Editing a minibinder against an Aerococcaceae cysteine desulfurase

The target is a cysteine desulfurase from Aerococcaceae, or possibly one domain of it.

Target sequence: MAFVEQAKLAGFDRVFKVSPNCKPYTLRDNGFVETKGGNYLYKRELKSTHRSGLVLKVTVDHEIEVLKISLVTSNGLQTVNVNNLANNEMVKEKINFIFDGFIDRNVLVEL

The binder is a helical protein of 87 residues, starting from this sequence: SLDGFSEAELIGIFGNFSADQLEAQADQVYQAAQKGPSDSLRRQARALRKVSERRFKAAKKAKDYVASAFYEEEVDYNDALLKFLNQ

Here is the predicted structure of the unmutated complex.
């Protein structure tokens, strides 16, 4: 998946960009870690069911200008569209809560 | 068919692949692995990882952060794929 200026997670109607107030310390304070490649990665396991975990991934580039957002299975091998999951409302609520937190803490702005 | 190639030969073959071809090949290995693992698929996953590692290191050295993020993800994917194949 390529970096974009405006990112939309598959299955959601919300569109985000990196906040103009987002700095390296903002990312570190919000659970992002610097990758070996010099970018910033957020990974959050979403424990919505007994049988499978999903991981929300957000990557912000080195210049803090562009981002990627994806949802993957726990083993990382399958990209998931939340709308393909049965009984997905809890997962959607958890993801939206995380996005709202990123807005509140100047990681993202919603367009 | 790639079943008859050694890991070293596959590294050579995959070394000529575009970024999109590397990603597509890793997905094909995963789809095949779901139907049954094999030593051929393990060799392919190891070769894909090696090529992606080399390209990640080159992109990082060149400060090509877009490419480095792509190839870092490909390395992680192929690591996970090998874990899947070895279960």

The site on the target combines strands and loops. It includes a glycine-rich turn within T35 to N39, the hydrophobic side chains of F3 and L77, and the polar or charged residues D61, H62, E65 and K68. The binder meets it mainly with helix 4, supported by helices 2 and 3.

All structures and binding outcomes here are computed predictions, not measurements. Each variant is made from the best design so far, called the parent, and compared with it.

Binder Y30, in helix 2, rests against target L77. What does Y30→Q do?

Prediction: The edit is very harmful, and the parent stays. The variant cannot be placed reliably on the target, so its contacts are unknown. A flexible, polar glutamine is probably a poor substitute for a broad ring beside a leucine.

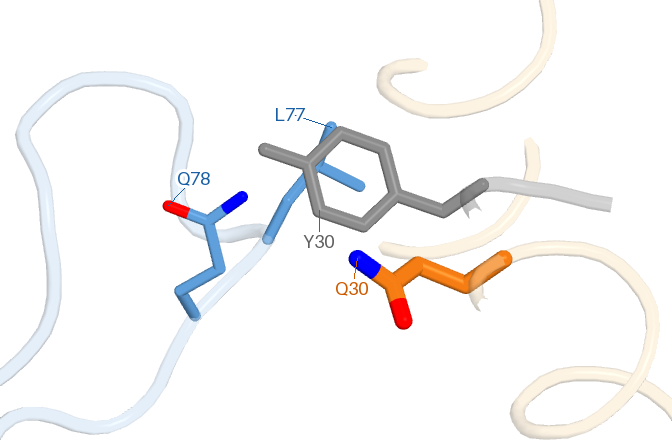
Binder edit Y30→Q near target L77 and Q78, with the old side chain gray, the new one orange and target residues blue. In every panel, a dashed line is a polar contact in that particular model; some don't hold up in repeat predictions, and the text doesn't count them.

Binder Y65, in helix 4, touches target H62 and has a backbone hydrogen bond with target N39. What happens when Y65→Q is combined with Y30→W, beside target L77?

Prediction: Together the edits are harmful and are dropped. No dependable binding arrangement emerges. Tryptophan may fit poorly, or glutamine may fail to replace the ring against H62, but the two effects cannot be separated.

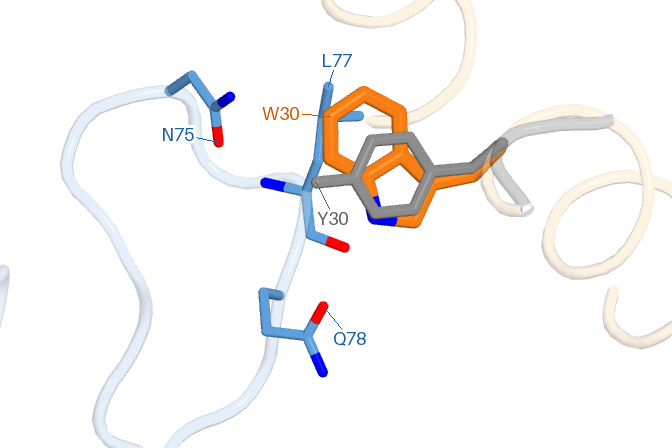
Y30→W, overlaid on the parent's pose, with target N75, L77 and Q78.

Binder K60 in helix 3 and S68 in helix 4 hydrogen bond to the backbone of target K36 and G37, respectively. How does K60→R with S68→E fare?

Prediction: This pair is very harmful and is not kept. Its position on the target is uncertain. Both side chains grow and may crowd the target's turn, though either edit could be responsible.

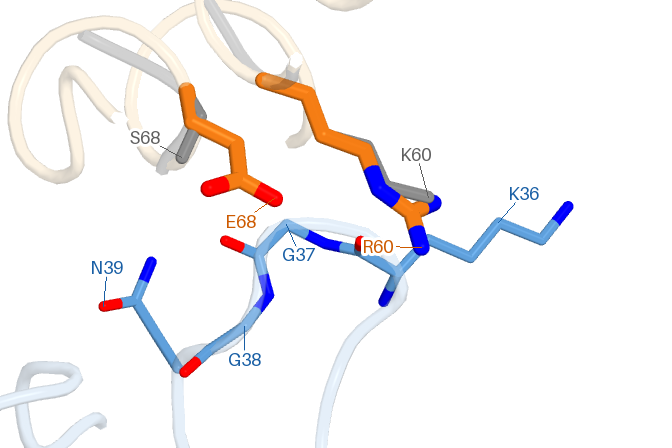
K60→R and S68→E, overlaid on the parent's pose, with target K36, G37, G38 and N39.

Binder E73, in helix 4, forms a salt bridge with target K68. What follows from E73→F?

Prediction: Phenylalanine is harmful here, so E73 remains. The modelled complex is too uncertain to show new contacts. A likely cost is that the positive charge of K68 loses its partner.

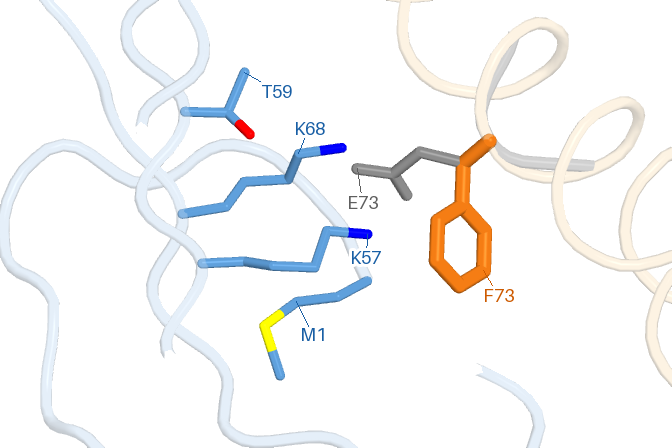
E73→F, overlaid on the parent's pose, with target M1, K57, T59 and K68.

Methionine is unbranched and flexible. What does E73→M do at the same position opposite target K68?

Prediction: It too is harmful, gives no trustworthy placement and is discarded. Since a rigid ring and a flexible chain both fall short, the missing negative charge is a more plausible explanation than shape alone.

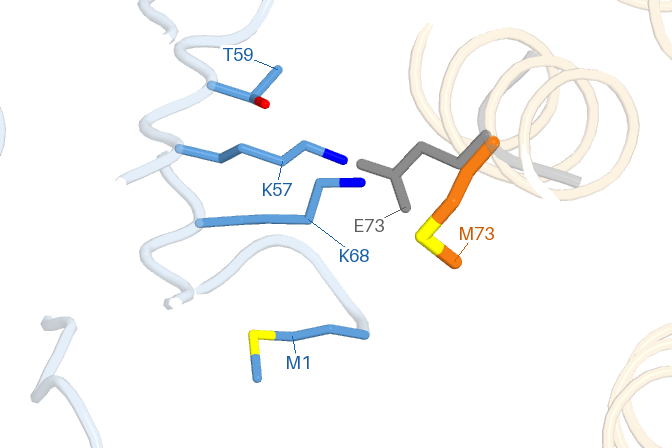
E73→M, overlaid on the parent's pose, with target M1, K57, T59 and K68.

Binder Y77, in helix 4, lies against target L77 and hydrogen bonds to its backbone. What is the effect of Y77→F, which removes the hydroxyl?

Prediction: The edit is harmless, leaving the variant about level with the parent, which is retained. Binder F77 loses the hydrogen bond but still leans on the leucine. This suggests that the ring provides most of what the position contributes.

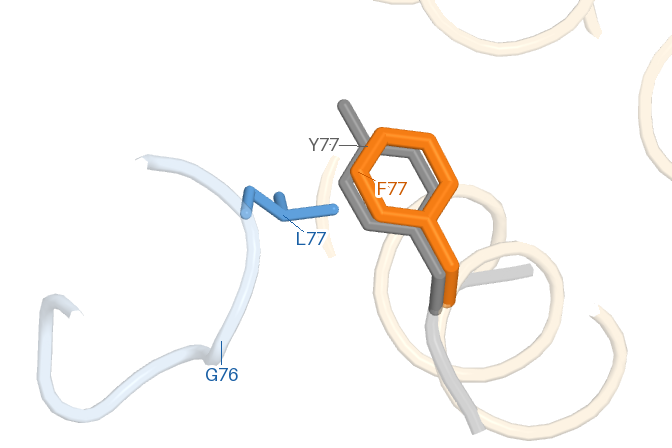
Y77→F beside target G76 and L77.

Binder F56, in helix 3, covers target K36 and G37, while binder Y30 meets target L77. What comes of making Y30→I and F56→S together?

Prediction: The combination is very harmful, and neither edit is carried forward. The variant has no well-defined place on the target. Removing aromatic surface from separate parts of the interface could explain this, but the share due to each edit is unknown.

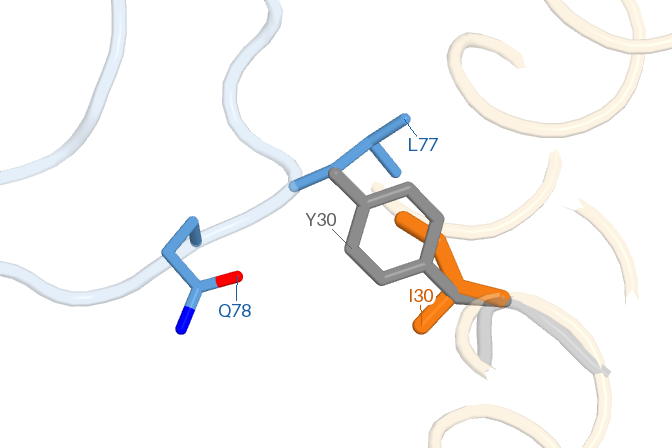
Y30→I, overlaid on the parent's pose, with target L77 and Q78.

Binder A69, in helix 4, sits against target F3, one helical turn from the salt bridge between binder E73 and target K68. How does A69→Q with E73→Y compare with the parent?

Prediction: These edits are very harmful and are set aside, with no reliable contacts to inspect. Losing the charge at position 73 probably contributes, as before. Glutamine may also be too large for position 69, although this variant does not isolate that effect.

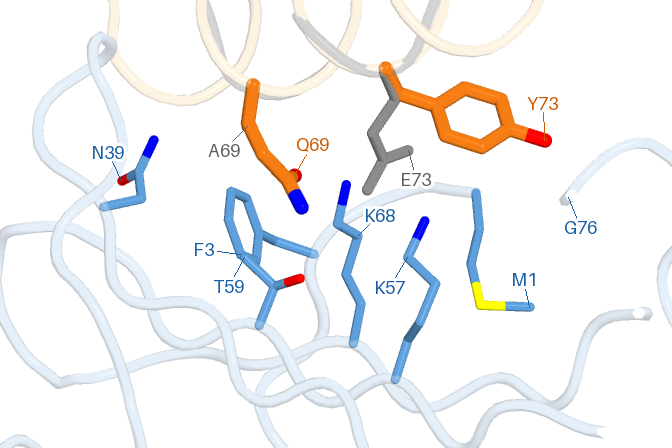
A69→Q and E73→Y, overlaid on the parent's pose, with target residues including F3, N39, T59 and K68.

Neither binder L10 in helix 1 nor binder E53 in helix 3 makes lasting contact with the target. What do L10→G and E53→D do together?

Prediction: The pair is helpful, and this variant becomes the parent. The new residues make no consistent target contact either, so direct contacts do not explain the gain. A shift in how the helices settle is possible, and neither edit can be credited alone.

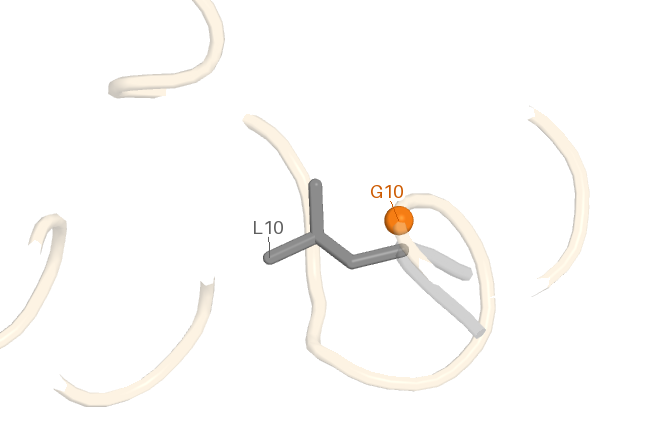
L10→G, with no target residue close enough to be drawn.

In this parent, binder S68 only grazes target G37 and N39. What happens with S68→F?

Prediction: The large ring is very harmful, and serine stays. No clear binding arrangement is found. As with the earlier variant containing glutamate here, crowding is a plausible cause: a light contact need not mean there is room to spare.

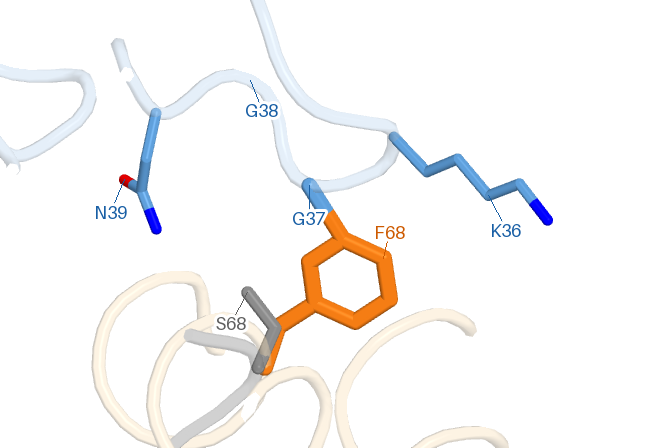
S68→F beside target K36, G37, G38 and N39.

Binder Y30 still rests on target L77. How does the small, branched side chain introduced by Y30→T fare?

Prediction: Threonine is harmful and is not adopted. Where the variant would sit is unclear. Glutamine and threonine each fall short alone, and tryptophan and isoleucine do so in pairs, which is consistent with tyrosine's size and flat shape suiting this spot.

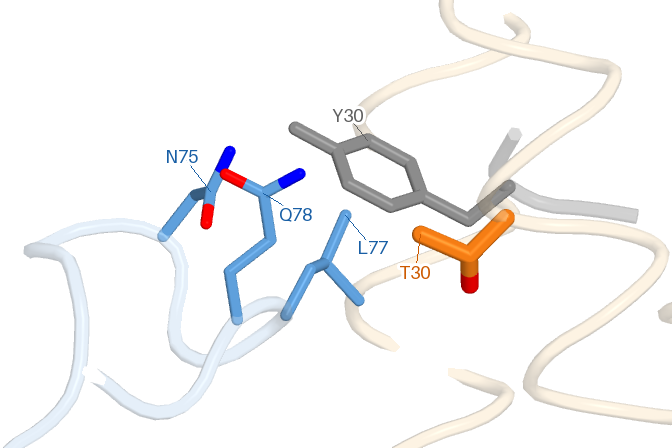
Y30→T beside target N75, L77 and Q78.

Binder Y65 lies against target H62 in the current parent. What does Y65→M do on its own?

Prediction: This edit is very harmful, leaving the complex uncertain and the parent unchanged. An aromatic ring probably offers histidine a flat surface that neither methionine nor the earlier glutamine can supply.

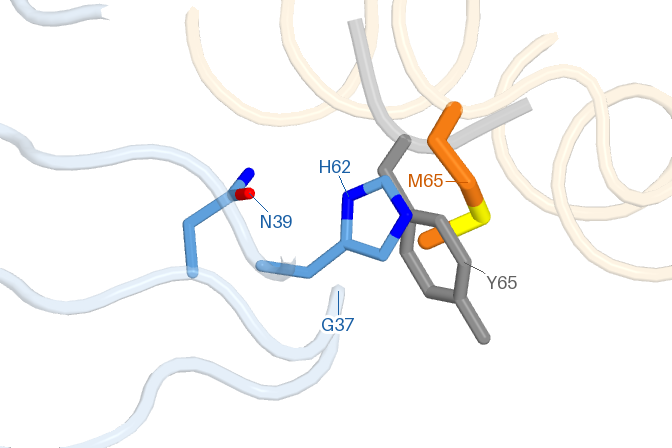
Y65→M beside target G37, N39 and H62.

Binder E72, in helix 4, hydrogen bonds to target T35 and to the backbone of target K36 and G37. What is the result of E72→Y?

Prediction: The result is very harmful, so E72 is kept. The variant's contacts cannot be read with confidence. A carboxylate can accept hydrogen bonds from several donors around a turn, an arrangement that a bulky tyrosine is unlikely to reproduce.

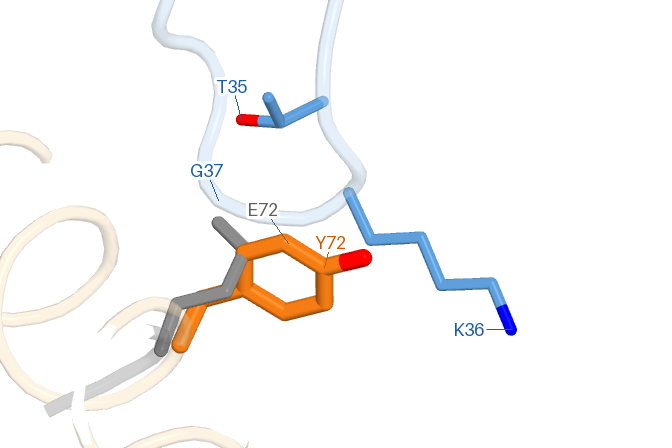
E72→Y beside target T35, K36 and G37.

Binder D27, in helix 2, has no persistent contact with the target. What does D27→Q change?

Prediction: The edit is very helpful and joins L10→G and E53→D in the new parent. Q27 has no stable target contact itself, but binder S68 gains a hydrogen bond to target N39. Glutamine favors helices more than aspartate does and removes a negative charge, so the benefit may be indirect. The contacts alone do not establish the cause.

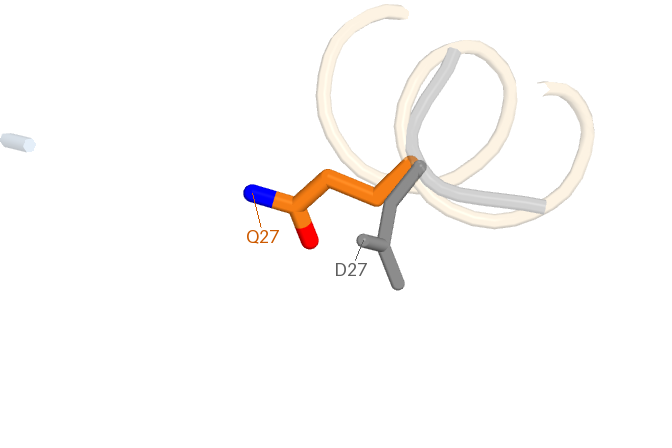
D27→Q, with no target residue close enough to be drawn.

Binder V66, in helix 4, touches target F3. What happens when V66→R puts a long, positively charged side chain there?

Prediction: Arginine is helpful, and the variant takes over as parent. Binder R66 still touches target F3, also lies against target D61 and the target's own V66, and forms salt bridges with target D61 and E65. Its hydrocarbon stem probably preserves the role of valine while its charged tip reaches acids that valine cannot pair with.

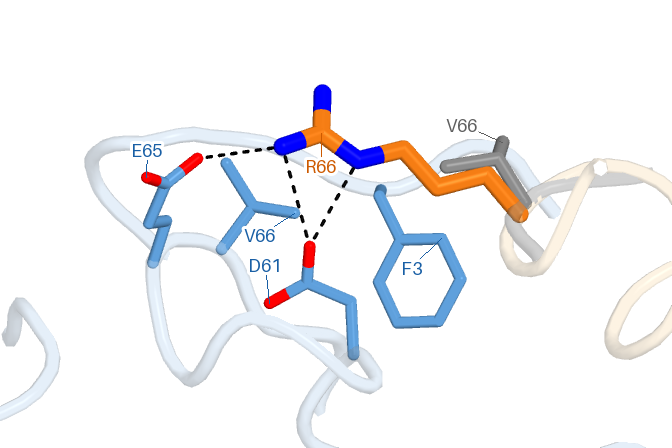
Binder V66→R beside target F3, D61, E65 and V66.

Binder Y77 still contacts target L77 and hydrogen bonds to its backbone. What is the effect of Y77→E?

Prediction: Glutamate is harmful here, and tyrosine stays. Binder E77 only brushes target G76 and L77, and binder F84 loses its contact with that leucine, although binder Q27 gains a hydrogen bond to the leucine's backbone. Taken with the harmless Y77→F, this points to hydrophobic coverage as the position's main job.

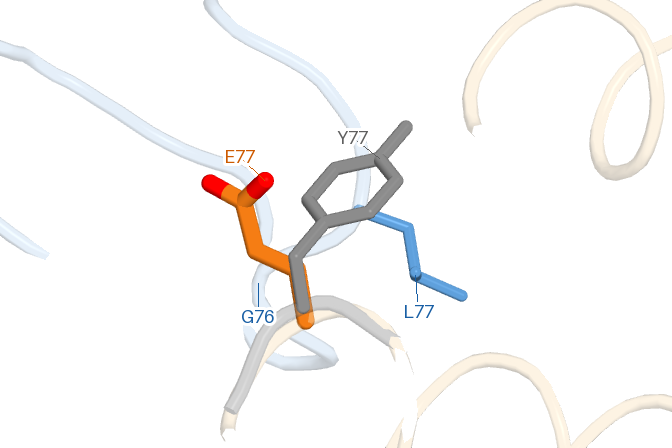
Y77→E beside target G76 and L77.

Binder A69 now nestles against target F3 and N39. How does A69→W fare?

Prediction: Tryptophan is very harmful and is not kept. W69 touches target F3 and N39 and also reaches target T59 and D61. Elsewhere, binder E23 loses its hydrogen bond to the backbone of target M1, binder Y65 loses its backbone hydrogen bond with target N39, and binder R66 comes away from target F3. The large ring seems to make its own contacts by displacing others.

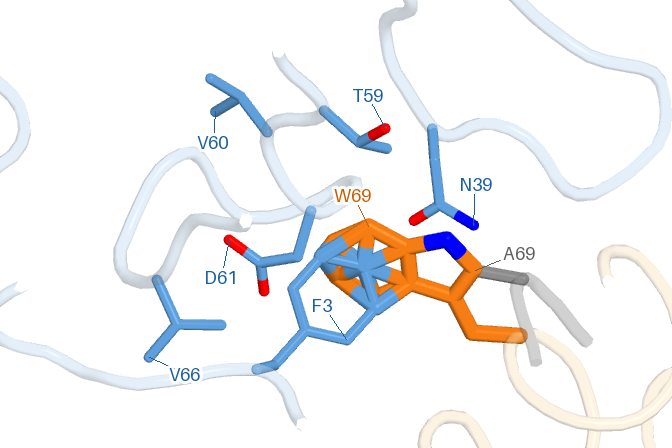
A69→W beside target F3, N39, T59, V60, D61 and V66.

The best design overall carries L10→G, D27→Q, E53→D and V66→R, and is predicted to be a far better binder than the starting design.

Final sequence: SLDGFSEAEGIGIFGNFSADQLEAQAQQVYQAAQKGPSDSLRRQARALRKVSDRRFKAAKKAKDYRASAFYEEEVDYNDALLKFLNQ

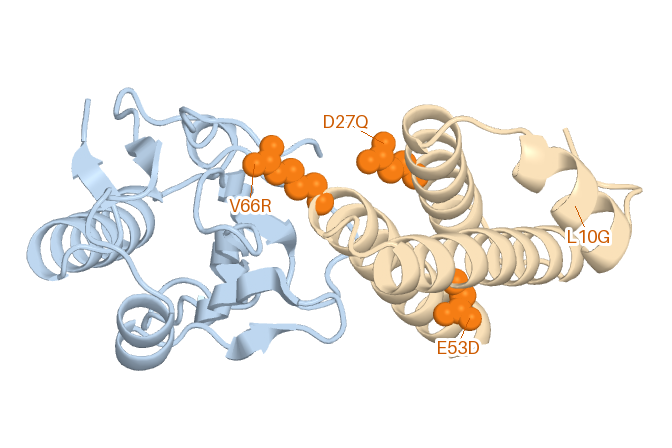
The whole final complex, with the target pale blue, the binder pale orange and the side chains that differ from the start as orange spheres.

The predictions favor a binder that covers target L77 with hydrophobic side chains, here Y30, Y77, A80 and F84. Tyrosine is preferred at binder position 30, while tyrosine or phenylalanine serves at 77. Along the target's turn from T35 to N39, they favor keeping the carboxylate of binder E72, the small polar S68 and the aromatic Y65, which also meets target H62. Binder F56 and K60 contact this turn too, but are edited only in pairs, so their individual importance is less certain.

Near target F3, the predictions favor a small alanine at binder position 69. They also favor complementary charges, with binder R66 facing target D61 and E65, and binder E73 facing target K68. Away from direct contact, they favor Q27, and G10 together with D53. The changes they disfavor are adding bulk at binder positions 68 or 69, replacing the acids at 72 or 73 with aromatic or hydrophobic residues, and giving up the rings at 30, 65 or 77.